The target was a putative sterol carrier protein from Thermotogae.

Target sequence: MTLKDALEKIGNLNPETLEGIEGCFSFRINDGDPEEFAVVIASGRAEILLNGEKSDCLVETDIETFRDVLEGSISPLSAFMSGRIKISGDLSHAMKLSKLLGGV

Starting minibinder sequence: SRAEAAARRLLVELSYIIRLAGARDPKVGKEEQKRQIREIRREVAAFKLPDPEEKRREEAELDAWLRREFPEAFEEVIAEEAAQ

Co-folded model of the target and the binder:
């Protein structure tokens, strides 16, 4: 699955799946095509922005890790805990936004 | 679908990742670290995965990581939960 295919799937997520989730997440994918983008989630829709709006939260990883996550070979949480995903930015503000992502 | 489930899991687990990364900030006190530990452990335990062995592995991996990253806060949370 290419990065572009994965972004299309994220953008086409069922609105019910995104219920209660709002936020903006900037991504940098080393060796990705594109290498930078943002995912904006609002009103039950996810949008991909390629000349990315800067958010307070940057998610950094490489294309291999991102592919493995979306194929289910490793969970996002496991990838973070093993150092394959890095998070940076103003995380006190981002922590407030994560409340809107809501657990089950 | 599997693709939809993987994308949803990414967004849900990003919320855990952001809160855990934020809790490592030196300005964050122990009580906030403990709140995040309790909340995220509860949310991970409640998240439905088709494979229960994968779920157990993820919970164990999270606890091992929390013990390394927040040793004092994690041990206090575990002790408080055992006392309940």
């Amino acid at each position: 699955m290419t990065l572009k295919d994965a972004l299309e799937k994220i953008g086409n997520l069922n609105p019910e799946t995104l219920e209660g989730i709002e936020g903006c997440f900037s991504f940098r994918i080393n060796d990705g095509d594109p290498e930078e983008f943002a995912v904006v989630i609002a009103s039950g829709r996810a949008e991909i922005l390629l000349n990315g709006e800067k958010s307070d939260c940057l998610v950094e990883t490489d294309i291999e890790t991102f592919r493995d996550v979306l194929e289910g070979s490793i969970s996002p949480l496991s990838a973070f805990m093993s150092g394959r995903i890095k998070i940076s930015g103003d995380l006190s503000h981002a922590m407030k936004l994560s409340k809107l992502l809501g657990g089950v | 679908s599997r693709a939809e489930a993987a994308a949803r899991r990414l967004l849900v687990e990003l919320s855990y990742i952001i809160r855990l990364a934020g809790a490592r900030d030196p300005k964050v006190g122990k009580e906030e670290q403990k709140r995040q530990i309790r909340e995220i452990r509860r949310e991970v335990a409640a998240f439905k995965l088709p494979d229960p062995e994968e779920k157990r592995r993820e919970e164990a991996e999270l606890d091992a990581w929390l013990r390394r990253e927040f040793p004092e806060a994690f041990e206090e949370v575990i002790a408080e939960e055992a006392a309940q």

All structures and effects described here were computed, and none has been confirmed by experiment.

## Mutant 1

Three binder substitutions were combined: R19->E, A21->G and E61->R. In the first helix, R19 grazed target M95 and S98, while A21 rested against target F80 and I87. In the third, E61 hydrogen-bonded to target S78.

The combination was predicted to destabilize the complex, and the parent sequence was retained. E19 made no lasting contact, G21 only brushed target L91, and R61 traded the hydrogen bond for contact with target M81. Any of these changes could have contributed.

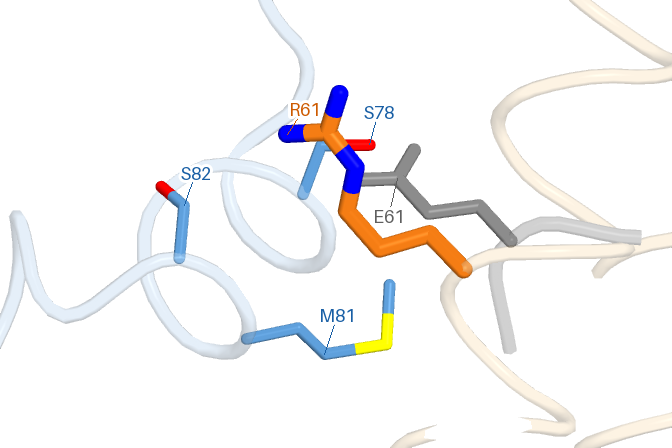
E61->R is shown with target S78, M81 and S82, with the old side chain gray, the new one orange and target residues blue. Each close-up shows one of several predicted models, with close polar atoms joined by dashes; some don't hold up in repeat predictions, and the text doesn't count them.

## Mutant 2

L20->Y replaced a first-helix leucine that lay against target F80. It was expected to reduce affinity sharply and was discarded.

Y20 still reached F80, but binder E13 and Y16 lost their packing with target L77, and binder A21 lost target I87. The longer, rigid side chain may have disturbed the seating of its neighbors.

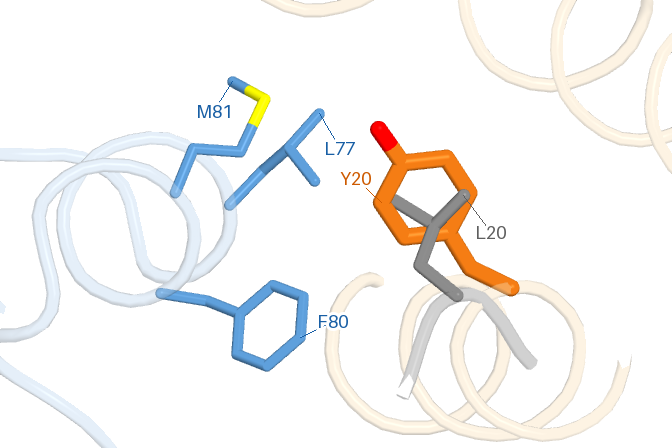
L20->Y is shown with target L77, F80 and M81.

## Mutant 3

E61->W put an indole in place of the carboxylate that bonded to target S78. The predicted effect was neutral, leaving the parent sequence unchanged.

W61 leaned against S78, and binder E58 gained a hydrogen bond to that serine. The nearby glutamate may have compensated for the one removed.

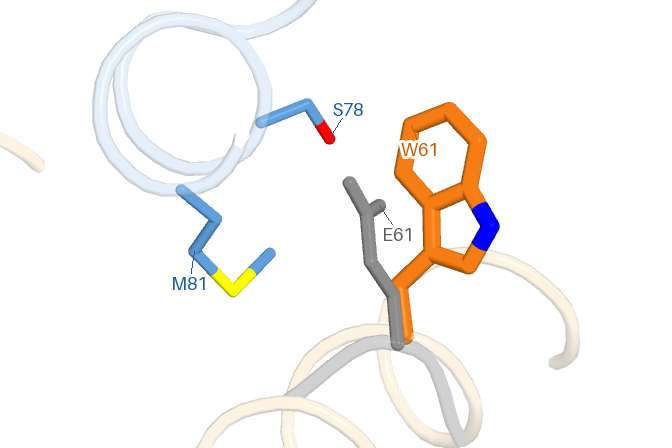
E61->W is shown with target S78 and M81.

## Mutant 4

This mutant carried A6->Q, E43->K and E61->Q. Binder A6 touched target L70, E43 in the second helix had no persistent partner, and E61 bonded to target S78.

The set was predicted to be tolerated, without gain, and was not kept. Q6 contacted target L70 and G72, and K43 skimmed target G102 and V104. Q61 preserved the S78 bond and reached target M81, suggesting that a neutral amide could serve in place of the acid.

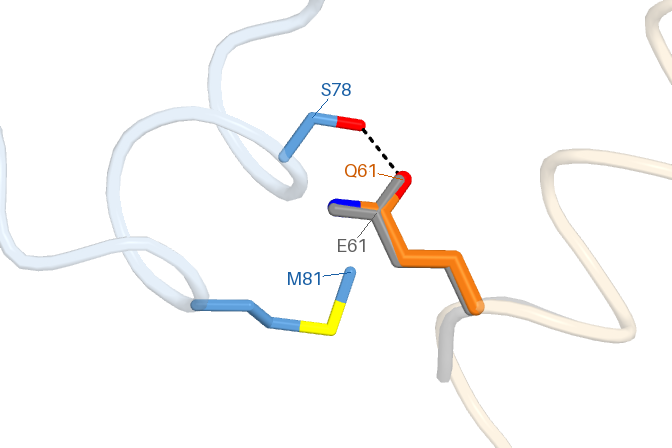
E61->Q is shown with target S78 and M81.

## Mutant 5

A23->V enlarged a first-helix residue that only grazed target M95. Predicted affinity hardly moved, and the alanine stayed.

V23 found no regular partner, while binder L20 lost target F80 and binder Q36 lost M95. The added hydrophobic bulk apparently had nothing to bury itself against.

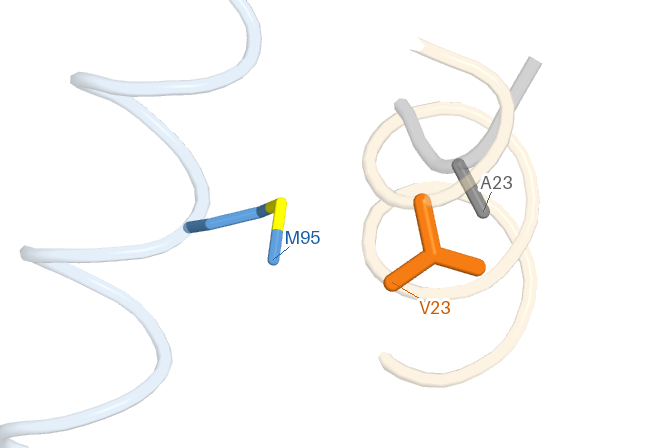
A23->V is shown with target M95.

## Mutant 6

A21->G, now alone, removed the methyl group that met target F80 and I87. It was predicted to be tolerated but was not adopted.

G21 lightly touched F80, I87 and target L91, and binder L11 gained contact with target I21. The methyl seemed dispensable, so the loss in mutant 1 probably involved the substitutions at binder positions 19 or 61.

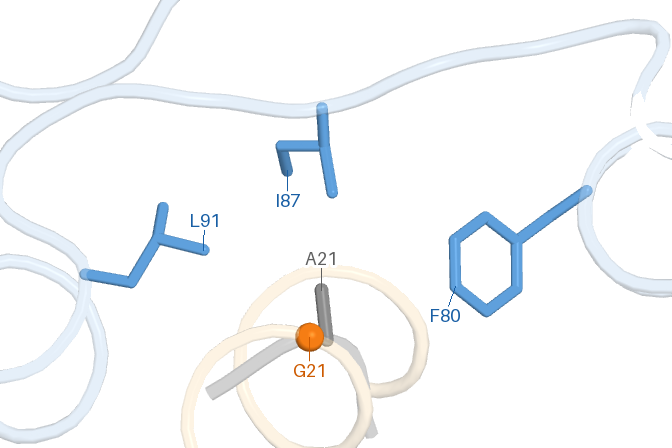
A21->G is shown with target F80, I87 and L91.

## Mutant 7

S15->K lengthened a first-helix residue that had only marginal contact with target S98. No appreciable change in affinity was expected, and the parent sequence stood.

K15 lay along S98 and hydrogen-bonded to the backbone of target G102. Ordering a flexible lysine and stripping it of water may have cost about as much as the bond returned.

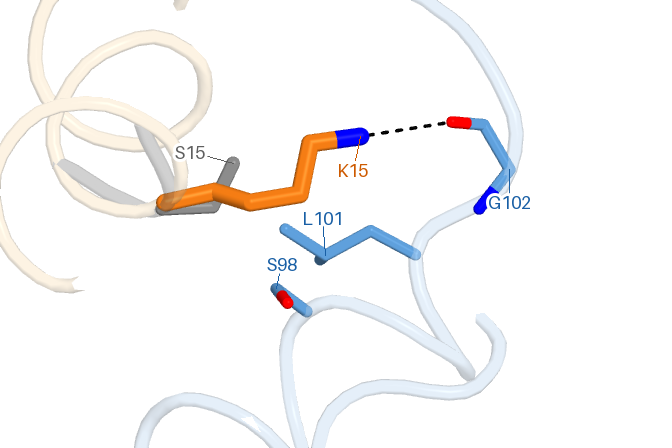
S15->K is shown with target S98, L101 and G102.

## Mutant 8

R8->Y, I17->L and G22->V all fell in the first helix. Binder R8 brushed target T17 and V104, I17 nestled among target P76, L77, F80 and I87, and G22 skimmed target L91 and M95.

Together they were predicted to leave stability essentially unchanged, and none was carried forward. Y8 settled against T17, L17 exchanged P76 for target I85, and V22 met M95. Several contacts elsewhere disappeared, including that of binder A21 with F80, so gains and losses may have balanced.

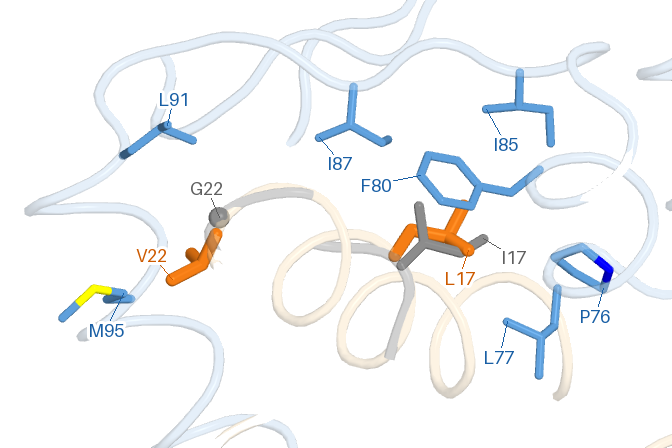
I17->L and G22->V are shown with target P76, L77, F80, I85, I87, L91 and M95.

## Mutant 9

L10->F introduced a ring where the binder's leucine touched target F66 and P76. The substitution was predicted to be tolerated, with no advantage, and was set aside.

F10 kept both partners and added target I10, F27, V69 and L70. However, binder A6 lost L70 and binder R9 lost target S75. The site evidently had room for a ring, though perhaps at the expense of adjacent packing.

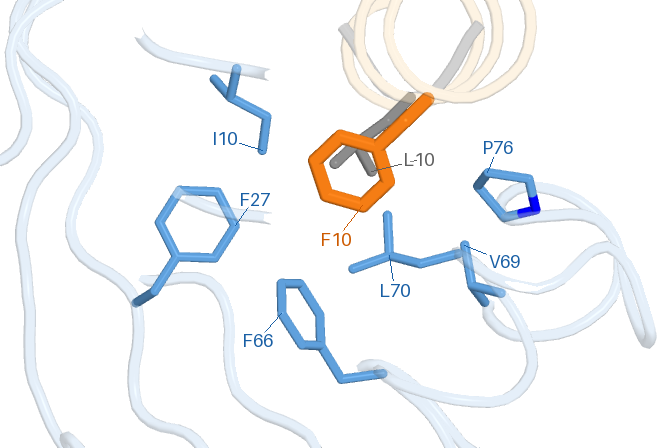
L10->F is shown with target I10, F27, F66, V69, L70 and P76.

## Mutant 10

E4->D shortened an acidic residue near the binder's N terminus that made glancing contact with target L13. This was expected to enhance affinity, and the mutant became the parent sequence.

D4 sat more firmly against L13. Binder R8 gained hydrogen bonds to the backbone of target T17 and E19, and binder L11 reached target I21, although binder A3 and E13 each lost a contact. With the charge unchanged, the shorter side chain may have let this end of the helix settle against the target.

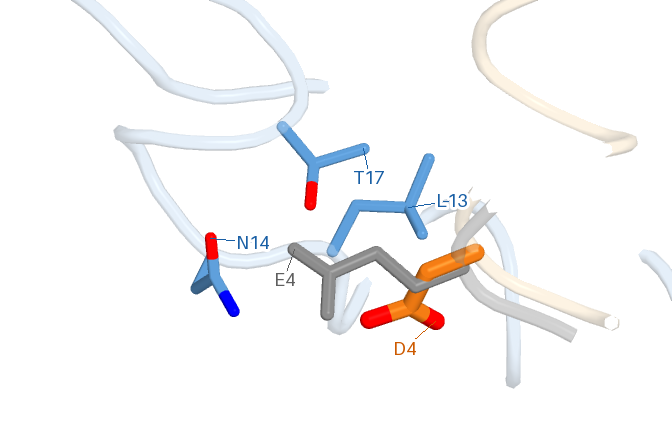
E4->D is shown with target L13, N14 and T17.

## Mutant 11

E32->M altered a second-helix residue with no consistent target contact. Its predicted effect on the complex was negligible, and it was not retained.

M32 only just reached target M95, probably too peripherally to bury useful surface.

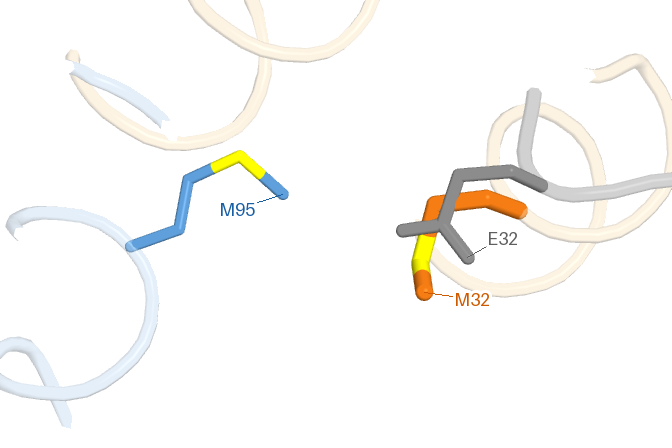
E32->M is shown with target M95.

## Mutant 12

S15->F replaced a serine that, in the current parent sequence, had no stable partner. The substitution was predicted to stabilize the complex and was carried forward.

F15 fitted among target I21, F25, S98, K99 and L100, and F47 in a binder loop gained contact with target V104. The ring appeared to bridge a target strand and the C-terminal segment, burying nonpolar surface that the lysine of mutant 7 had not engaged.

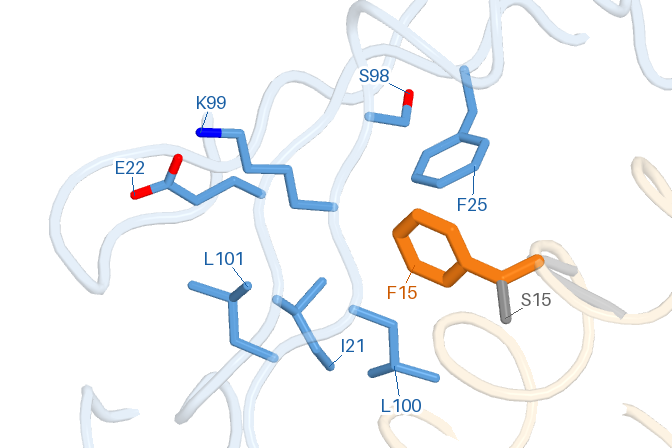
S15->F is shown with target I21, E22, F25, S98, K99, L100 and L101.

## Mutant 13

D4->S, L10->Y and L14->F were introduced together. Binder D4 rested on target L13, L10 on target F66, V69 and P76, and L14 on target F25, F27 and V59.

The mutant was predicted to be damaging, so the parent sequence was kept. S4 hydrogen-bonded to target T17 and Y10 to the backbone of V69, but Y10 lost F66 and F14 lost F27. Binder A6, A7 and R8 also shed contacts. Two larger rings may have crowded the helix, though the loss of D4 could equally have mattered.

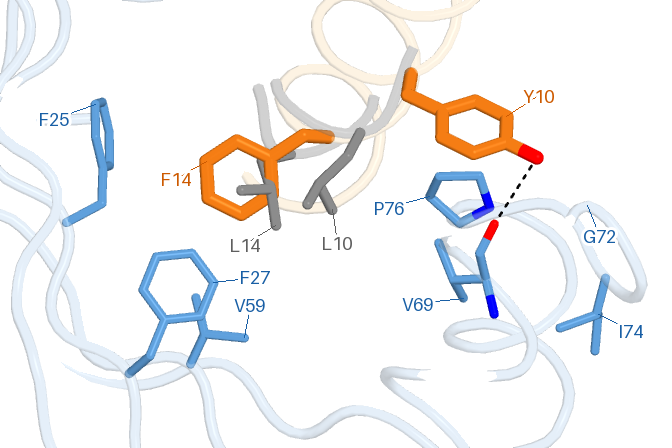
L10->Y and L14->F are shown with target F25, F27, V59, V69, G72, I74 and P76.

## Mutant 14

This mutant combined A6->N, A7->I and F15->S. Binder A6 touched target L70, A7 touched target L13, and F15 lay among target I21, F25 and S98 to L100.

Expected affinity remained about level, and the set was not adopted. N6 bonded to the L70 backbone, and I7 spread across target K9, I10 and L13. S15 contacted only target S98 and L101. Since phenylalanine had outperformed serine in mutant 12, the other two substitutions may have offset its removal.

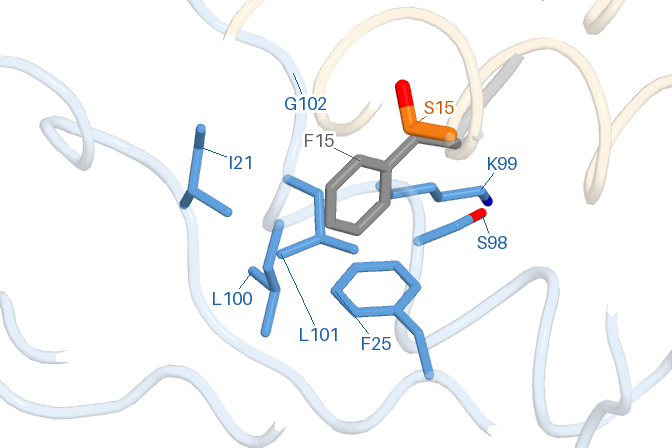
F15->S is shown with target I21, F25, S98, K99, L100, L101 and G102.

## Mutant 15

R19->L replaced the binder arginine lying against target M95. It was predicted to be severely damaging, and the arginine stayed.

L19 did not hold on to M95. Binder F15 shifted from target S98 and K99 toward L97, and binder V12 lost target V104. Arginine's reach may have helped position the target's C-terminal region. The shorter glutamate in mutant 1 had also lost M95, although it was not tested alone.

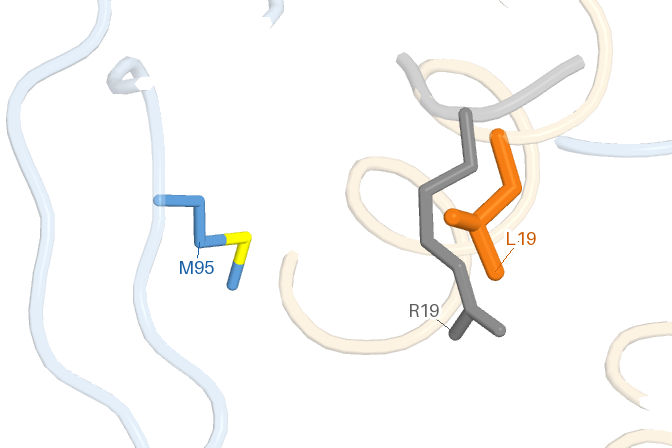
R19->L is shown with target M95.

## Mutant 16

A6->N, L11->F and Q36->L were made together. Binder A6 met target L70, L11 contacted target I21 and I41, and Q36 in the second helix grazed target M95.

The combination was predicted to be advantageous and became the new parent sequence. N6 hydrogen-bonded to the backbone of target L70 and E71. F11 kept the leucine's partners and added target I10, F25, F27 and V39, while L36 had no lasting contact. Fuller occupation of a hydrophobic pocket and the new backbone bonds were both plausible causes, but their contributions could not be separated.

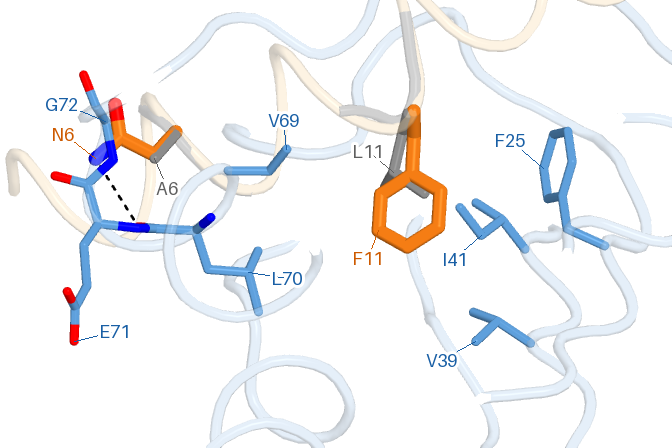
L11->F and A6->N are shown with target F25, V39, I41, V69, L70, E71 and G72.

## Mutant 17

F11->Y added a hydroxyl to the binder ring enclosed by target I10, I21, F25, F27, V39 and I41. A large reduction in affinity was expected, and phenylalanine was retained.

Y11 lost I10, F25 and F27, gained target L18, and showed no hydrogen bond to the target. The nonpolar pocket probably could not satisfy the hydroxyl, which displaced the ring.

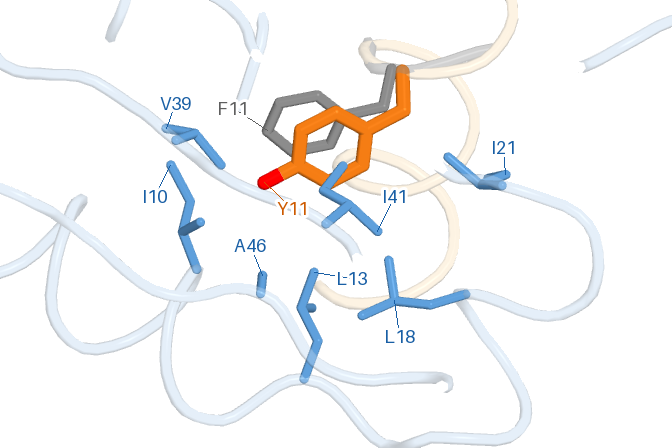
F11->Y is shown with target I10, L13, L18, I21, V39, I41 and A46.

## The resulting design

Mutant 16 was the best design overall. It carried E4->D, A6->N, L11->F, S15->F and Q36->L, and was predicted to form a far more stable complex than the starting binder, with a confidently modelled interface.

Final sequence: SRADANARRLFVELFYIIRLAGARDPKVGKEEQKRLIREIRREVAAFKLPDPEEKRREEAELDAWLRREFPEAFEEVIAEEAAQ

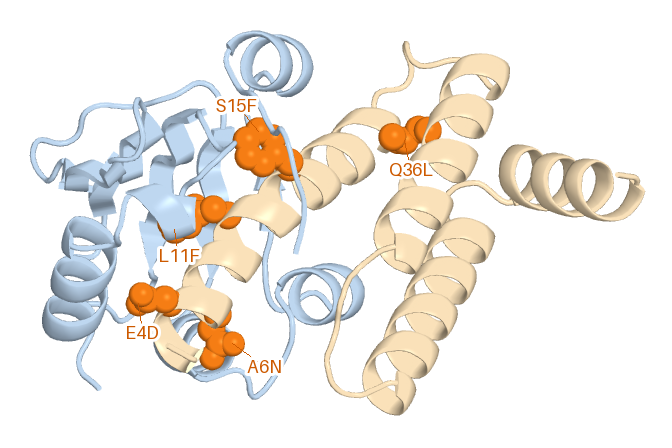
The whole final complex is shown with the target pale blue, the binder pale orange and side chains that differ from the start as orange spheres.

The predictions favored a first helix that presented a continuous nonpolar face. Phenylalanine suited binder position 11, in the pocket around target F25, F27, V39 and I41, and position 15, between target I21, F25 and the C-terminal segment. Aliphatic L10, V12, L14, I17 and I18 completed the binder's core, with L20 and the small A21 against target F80.

Around this core, the favored designs had a short acid at binder position 4, arginine at 8 and asparagine at 6 bonding to target backbone, and the long R19 against target M95. In the third helix, binder L62 and W65 covered target M81, while E58 and E61 bonded to target S75 and S78, although position 61 accepted other chemistry.

The substitutions most strongly disfavored were tyrosine at binder positions 11 and 20 and leucine at 19. Combined aromatic enlargement at 10 and 14 was also suspect, and extra hydrophobicity at peripheral positions 23 and 32 brought no predicted benefit. Added bulk appeared most useful where it filled nonpolar space without dislodging its neighbors.